Designing a nanobody against a STAS domain-containing protein

The target is a STAS domain-containing protein from Couchioplanes caeruleus, and the binder is a nanobody (VHH).

Target sequence: MDEPAQHITVSTAPSSAAILTITVSGDLERDTVTTFRHYLACVLDGHPTGDLDLNLSGVEFCDLTGLRTLHALDGHHQIRITAASPAVDVLLQLCDIPTLLGYTPPPSPHQR

Starting binder sequence: EVQLVESGGGLVQAGGSLRLSCVASGIDISNKFMAWYRQPPGNERDWVATIFRDSTNYADSVKGRFTVSRDNAKNTLYLQMNSLEPEDTATYYCWDANQNIWGQGTLVTVSS

Predicted structure:
Amino acid sequence: MDEPAQHITVSTAPSSAAILTITVSGDLERDTVTTFRHYLACVLDGHPTGDLDLNLSGVEFCDLTGLRTLHALDGHHQIRITAASPAVDVLLQLCDIPTLLGYTPPPSPHQR
Amino acid sequence: EVQLVESGGGLVQAGGSLRLSCVASGIDISNKFMAWYRQPPGNERDWVATIFRDSTNYADSVKGRFTVSRDNAKNTLYLQMNSLEPEDTATYYCWDANQNIWGQGTLVTVSS
Repeated sequence: MDEPAQHITVSTAPSSAAILTITVSGDLERDTVTTFRHYLACVLDGHPTGDLDLNLSGVEFCDLTGLRTLHALDGHHQIRITAASPAVDVLLQLCDIPTLLGYTPPPSPHQR
Repeated sequence: EVQLVESGGGLVQAGGSLRLSCVASGIDISNKFMAWYRQPPGNERDWVATIFRDSTNYADSVKGRFTVSRDNAKNTLYLQMNSLEPEDTATYYCWDANQNIWGQGTLVTVSS
């Protein structure tokens, strides 16, 4: 078996008394989205009235399944994306998603 | 090696009390987002209680009966369970959100 191990690292840290930052690193894709969803559900269970900031700046790879998983959160009143990686930015740009969970990717080089 | 080990479960009569412990090794759990979950026989894991810094939250079904606390000197998370009911019968798990680590669980059986 020569496939690389798929992995995702998720952690939490406070950003204020009512806001938790969830930091996501590694791969957000077909084989890791279940881990991400379960983790997020567990944090939301224990933080029922507080806000969650998603820091995606450490996401090294994201596929369309990863993007769909993030898009499925859109409209959730507790969740905002505060930062994203180039891997996420490129997918948002390619799919013409101007804003996702309050995050606006930088314009692509061809959108001047 | 990072581990969470729960203990303190057992058989108790309805109306009784138990204190569960979750001893952490390989990580410092001070001020971190930690939770207790329980899995009733044949059912999914349900959230019970969360502690994060100075804040605690409880599922409605246990409010007023269960208390989560932490002893930094012993690197241990506690769940004090009072006024136990048969519906509290479950395997209880400790969760560290920072490393996404679960303990192996401790069984609590509440008889009528």

The site on the target combines a helix face (His38, Tyr39, Cys42, Val43, Asp45, Gly46), strand residues (Val10 to Thr12, Leu20) and loops (Pro14 to Ala17, His47, Pro48). Numbering is sequential along each chain, not by an antibody scheme. All structures and binding effects here are computed predictions, not experimental findings.

Each step makes a substitution in the running best, initially the starting binder, and is kept only if it comes out ahead.

Step 1. Q: Where does A97M stand against the running best in predicted binding? A: Far behind. The binder's Ala97, in CDR3, hydrogen-bonds through its backbone to the target's Tyr39. With methionine, the model cannot place the binder reliably. A backbone bond needs a close approach, which a long side chain may obstruct.

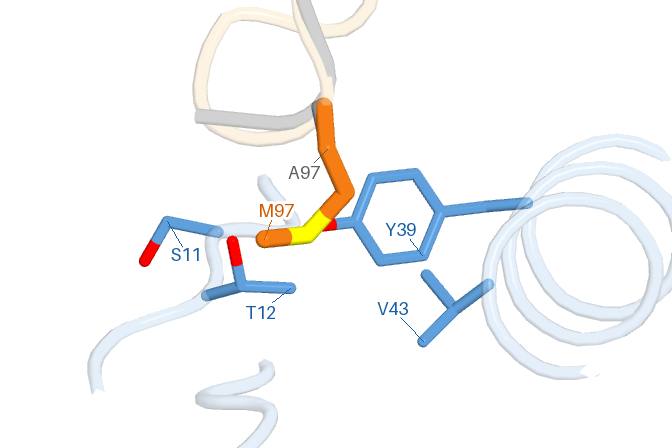
A97M, overlaid on the earlier pose near Thr12, Tyr39 and Val43, with the old side chain gray, the new one orange and target residues blue. Only one of the repeated predictions is pictured each time, with dashes for its possible hydrogen bonds; the text follows the consensus of the predictions, so the two can differ.

Step 2. Q: In which direction does N57R push predicted binding? A: Downward. The binder's Asn57, in CDR2, hydrogen-bonds to the backbone of the target's Gly46 and rests against Pro48. Arginine can also donate hydrogen bonds, but this variant's placement is uncertain, so contacts cannot explain the drop.

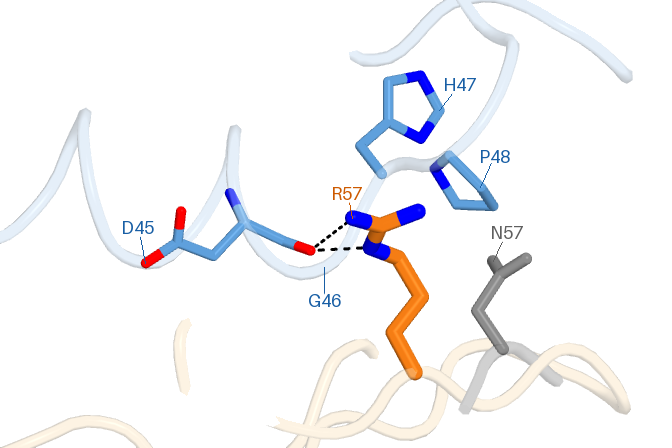
N57R beside the target's Asp45, Gly46, His47 and Pro48.

Step 3. Q: Is R53Y predicted to strengthen binding? A: No, it is predicted to weaken it greatly. The binder's Arg53, in CDR2, only grazes the target's Pro14 and Ser16, and the tyrosine variant finds no dependable binding position. Such light contacts do not account for the loss.

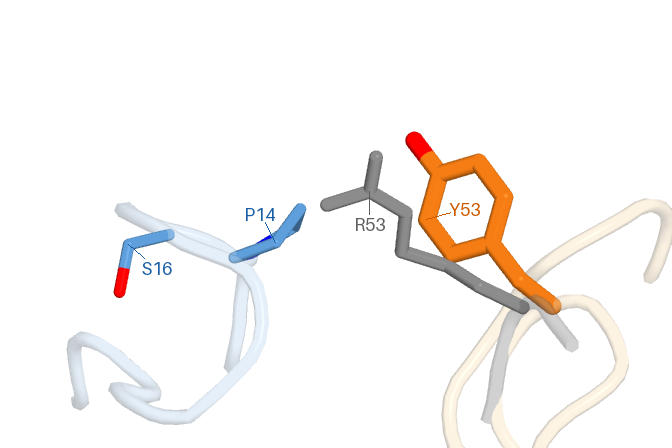
R53Y, overlaid on the earlier pose near the target's Pro14 and Ser16.

Step 4. Q: Would the model prefer A97I over the running best? A: No, it favors the running best by far. Alanine's backbone bond to the target's Tyr39 gives way to an unresolved complex. Isoleucine branches close to the backbone and, like methionine, is probably too bulky here.

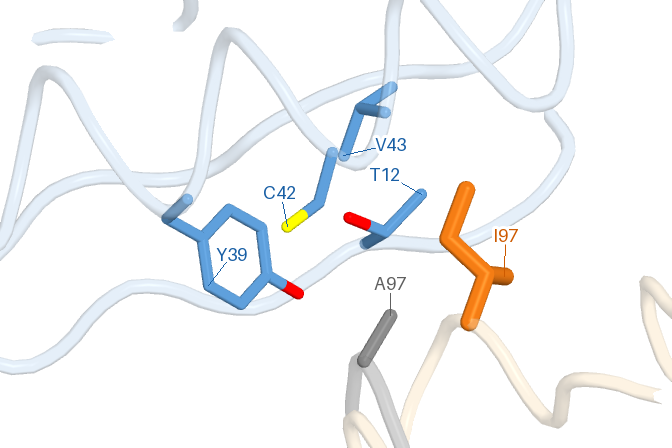
A97I beside the target's Thr12, Tyr39, Cys42 and Val43.

Step 5. Q: What is the expected affinity change for N98Y? A: A large decrease. The binder's Asn98, in CDR3, brushes the target's strand from Val10 to Thr12. With tyrosine, no trustworthy arrangement emerges. What looks like spare room may not hold an aromatic ring.

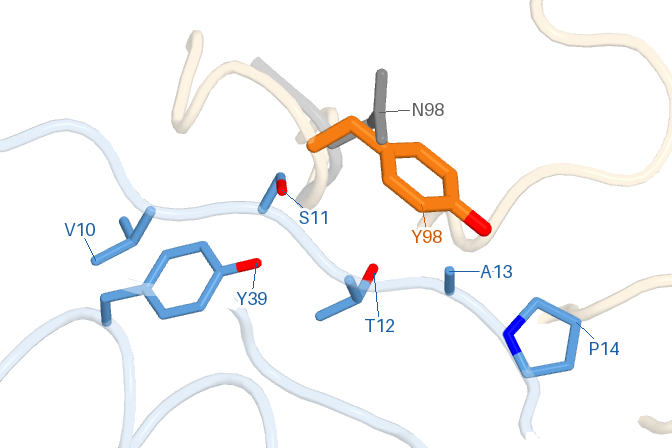
N98Y, overlaid on the earlier pose near the target's Val10 to Pro14 and Tyr39.

Step 6. Q: Does R53I make the binder less effective in the model? A: Yes, much less. Arginine's faint contact with the target's Pro14 and Ser16 is replaced by an uncertain fit. A branched hydrocarbon may be a poor partner for this serine-rich loop.

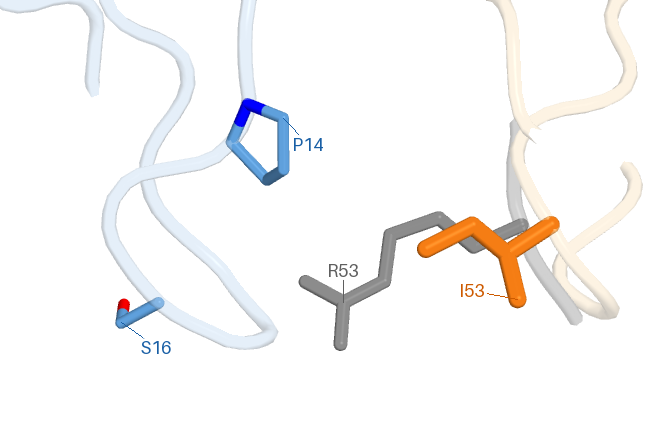
R53I, overlaid on the earlier pose near the target's Pro14 and Ser16.

Step 7. Q: Where does K32H stand against the running best in predicted binding? A: Ahead, and it is carried forward. Neither lysine nor histidine at this CDR1 position keeps steady contact with the target, and the binder's Phe52 loses its packing against the target's Pro14. The contacts do not explain the gain. Histidine may act indirectly on the loops, perhaps through its neighbor Phe33.

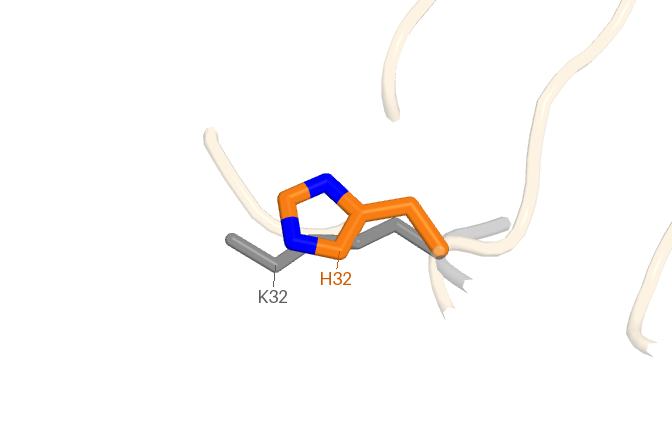
K32H, with no target residue close enough to be drawn.

Step 8. Q: In which direction does A97Q push predicted binding? A: Sharply downward. Alanine still bonds through its backbone to the target's Tyr39, while glutamine leaves the binder without a reliable position. A polar side chain fares as badly as the hydrophobic ones, which points to size.

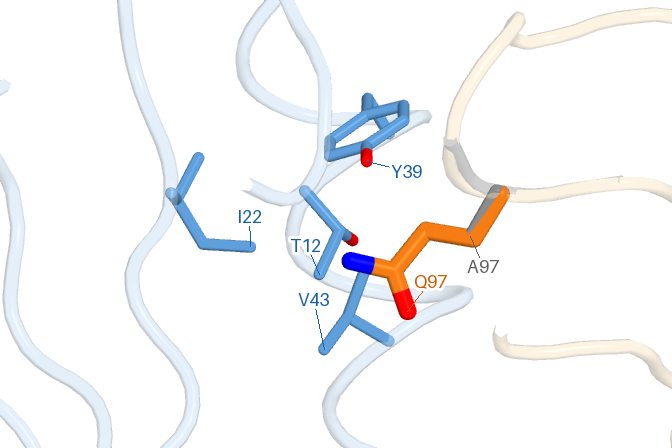
A97Q, overlaid on the earlier pose near the target's Thr12, Ile22, Tyr39 and Val43.

Step 9. Q: Is N57Y predicted to strengthen binding? A: No, predicted binding gets weaker. Tyrosine packs against the target's Pro48 but gives up asparagine's hydrogen bond to the Gly46 backbone. Aromatic rings often suit proline, yet here that contact apparently fails to repay the lost bond.

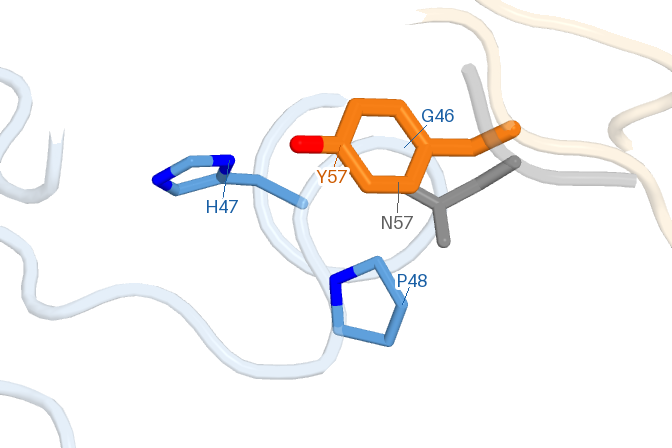
N57Y beside the target's Gly46, His47 and Pro48.

Step 10. Q: Would the model prefer W95R over the running best? A: No, the running best is predicted to bind far better. The binder's Trp95, in CDR3, covers the target's Tyr39, Cys42 and Val43. The arginine variant has no credible docking, probably because it trades a broad ring for a charge on a largely nonpolar patch.

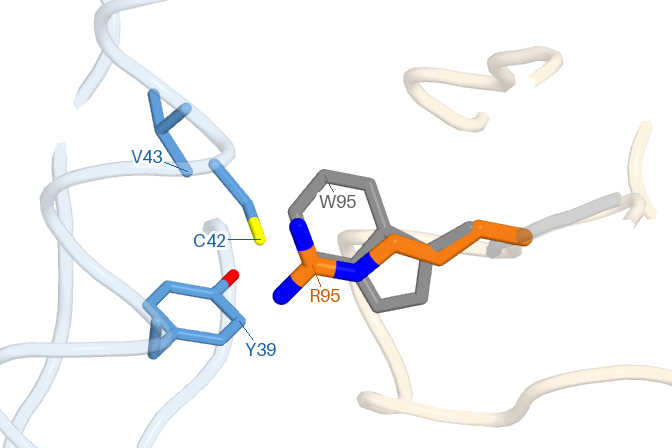
W95R, overlaid on the earlier pose near the target's Tyr39, Cys42 and Val43.

Step 11. Q: What is the expected affinity change for A97L? A: A steep decrease. With leucine, the model no longer supports a definite complex or the backbone bond to the target's Tyr39. Leucine branches farther out than isoleucine, so the trouble seems to be bulk of any shape.

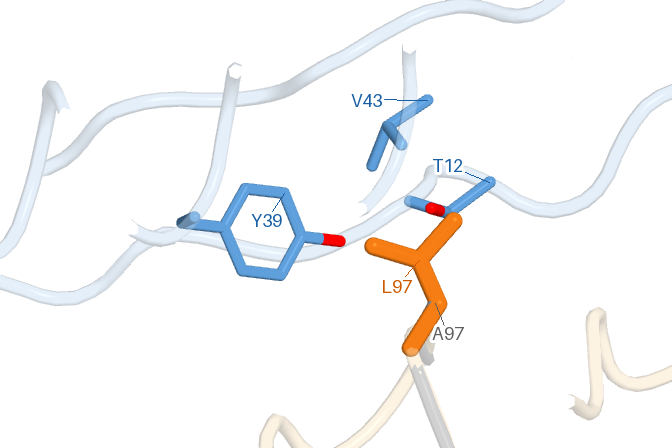
A97L, overlaid on the earlier pose near the target's Thr12, Tyr39 and Val43.

Step 12. Q: Does F33I make the binder less effective in the model? A: Yes, markedly. The binder's Phe33, in CDR1, lies against the target's Leu20, Val43 and Gly46, whereas isoleucine leaves the placement in doubt. Both are hydrophobic, so the ring's reach and flatness probably matter.

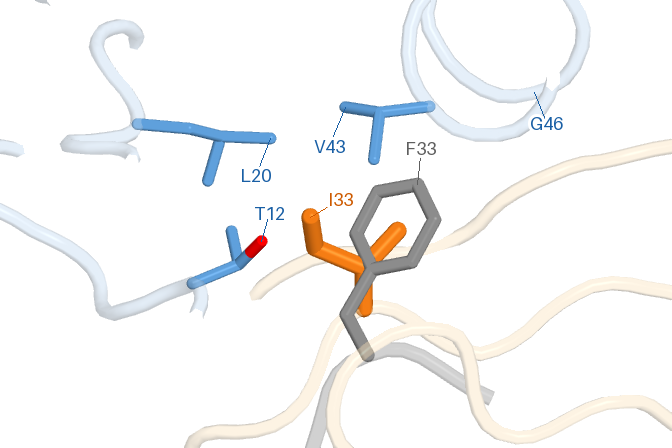
F33I beside the target's Thr12, Leu20, Val43 and Gly46.

Step 13. Q: Where does N100W stand against the running best in predicted binding? A: Far behind. The binder's Asn100, in CDR3, leans on the target's Tyr39. Tryptophan could in principle stack there, but no convincing complex results. It may crowd a tyrosine that Trp95 and Ala97 already engage.

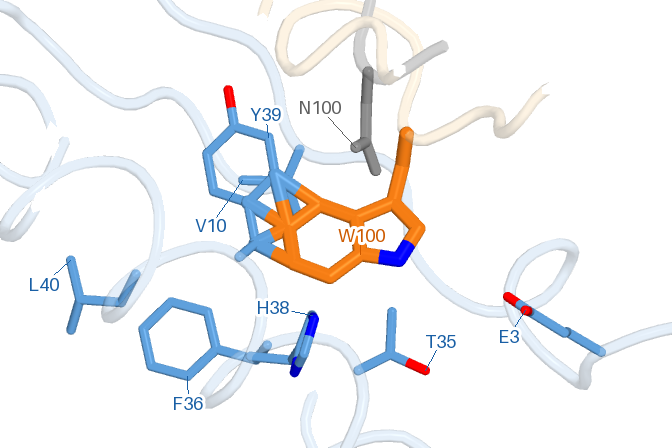
N100W beside target residues including Val10, Thr35, His38 and Tyr39.

Step 14. Q: In which direction does N57V push predicted binding? A: Steeply downward, with the binder's position unresolved. Valine's side chain cannot replace asparagine's hydrogen bond to the target's Gly46 backbone, and it may be too short to pack as tyrosine does.

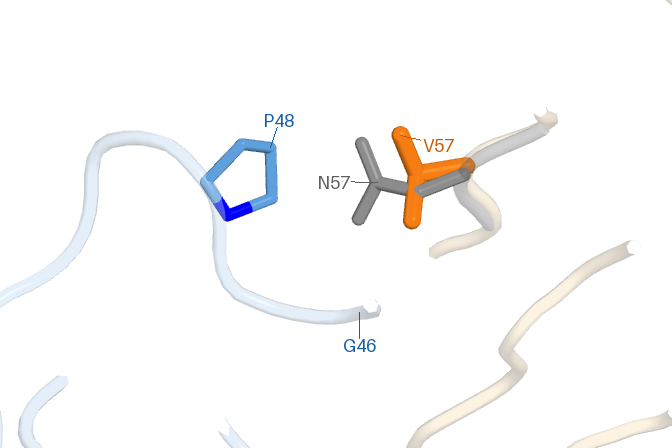
N57V, overlaid on the earlier pose near the target's Gly46 and Pro48.

Step 15. Q: Is R53Y predicted to strengthen binding, now that the binder carries His32? A: No, predicted binding stays about the same, and Arg53 is kept. Arginine now hydrogen-bonds to the backbone of the target's Ser15, while tyrosine merely skims Ser16. The contacts do not show why losing that bond is tolerated. The contrast with step 3 shows that a substitution's effect can depend on the rest of the binder.

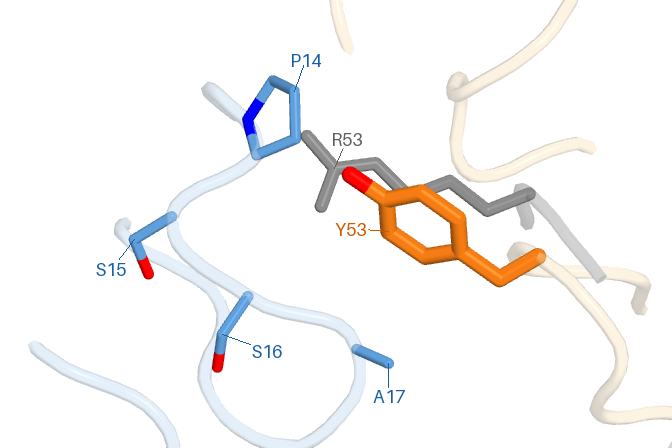
R53Y beside the target's Pro14, Ser15, Ser16 and Ala17.

Step 16. Q: Would the model prefer N57K over the running best? A: No, the running best leads by a wide margin. Asparagine bonds to the target's Gly46 backbone, but the lysine variant cannot be placed with assurance. Lysine is also a hydrogen-bond donor, so that ability alone seems insufficient.

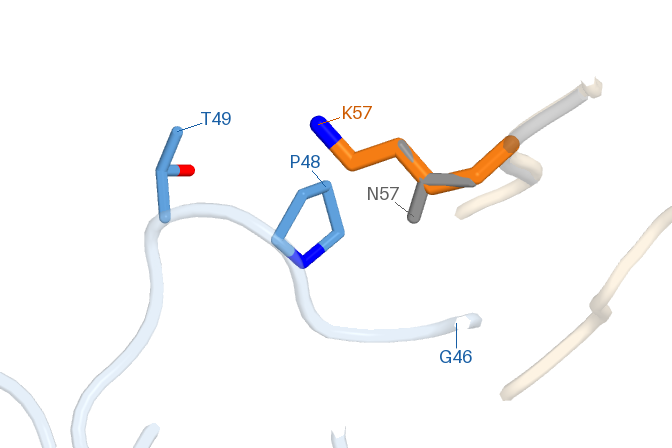
N57K, overlaid on the earlier pose near the target's Gly46, Pro48 and Thr49.

Step 17. Q: What is the expected affinity change for R53L? A: A large decrease. Leucine cannot make arginine's bond to the target's Ser15 backbone, and the complex becomes uncertain. Tyrosine loses that bond harmlessly in this background, so the cause may instead be a purely nonpolar side chain facing a polar loop.

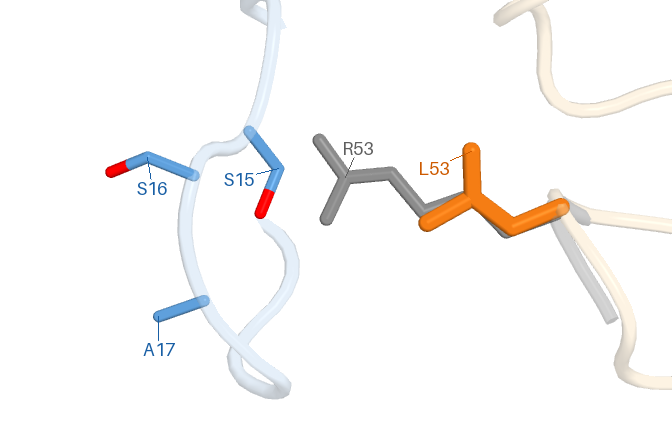
R53L, overlaid on the earlier pose near the target's Ser15, Ser16 and Ala17.

Step 18. Q: Does N57R make the binder less effective in the model, now that it carries His32? A: No, more effective, and it is carried forward. Arginine keeps the hydrogen bond to the target's Gly46 backbone and adds packing against Gly46 and Pro48. Unlike lysine, it ends in a flat group that may suit both jobs. The same substitution loses in step 2, so its predicted benefit depends on K32H.

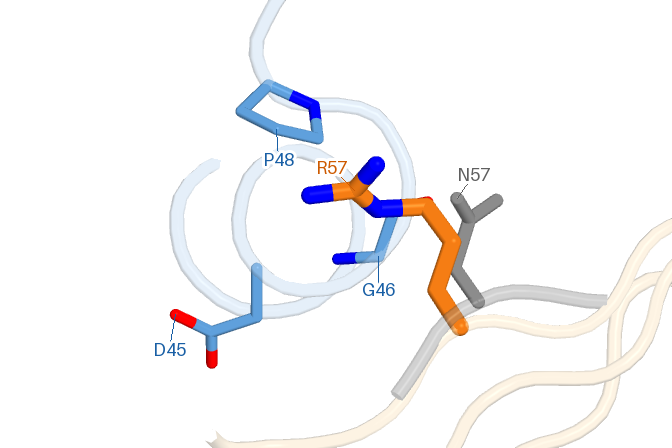
N57R beside the target's Asp45, Gly46 and Pro48.

The best design overall is K32H/N57R. It is predicted to bind far better than the starting binder, with moderate confidence in the modelled interface.

Final binder sequence: EVQLVESGGGLVQAGGSLRLSCVASGIDISNHFMAWYRQPPGNERDWVATIFRDSTRYADSVKGRFTVSRDNAKNTLYLQMNSLEPEDTATYYCWDANQNIWGQGTLVTVSS

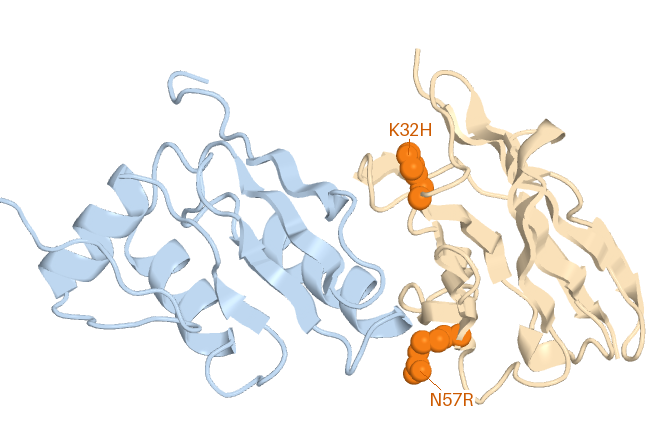
The final complex, with the target pale blue, the binder pale orange and the substituted side chains as orange spheres.

For this target, the predictions favor aromatic cover for the helix face and the adjoining Leu20. The binder's Trp95 meets the target's Tyr39, Cys42 and Val43, and its Phe33 meets Leu20, Val43, Gly46 and His47. Other modelled contacts are untested by substitution: the binder's Tyr37 hydrogen-bonds to Asp45 and the Cys42 backbone, while its Trp47, Thr50, Phe52 and Trp102 add packing.

In CDR3, the predictions favor alanine at 97 and asparagine at 98 and 100. These compact residues let the binder's Ala97 and Asn98 bond to the target's Thr12 backbone, while Ala97 and Asn100 lie against Tyr39. In CDR2, they favor arginine at 57, reaching the target's Gly46 and Pro48, provided the binder has histidine at 32. With that histidine, position 53 accepts arginine or tyrosine.

The predictions disfavor added bulk at binder positions 97, 98 and 100, losing the rings at 33 and 95, aliphatic side chains at 53, and valine, lysine or tyrosine at 57.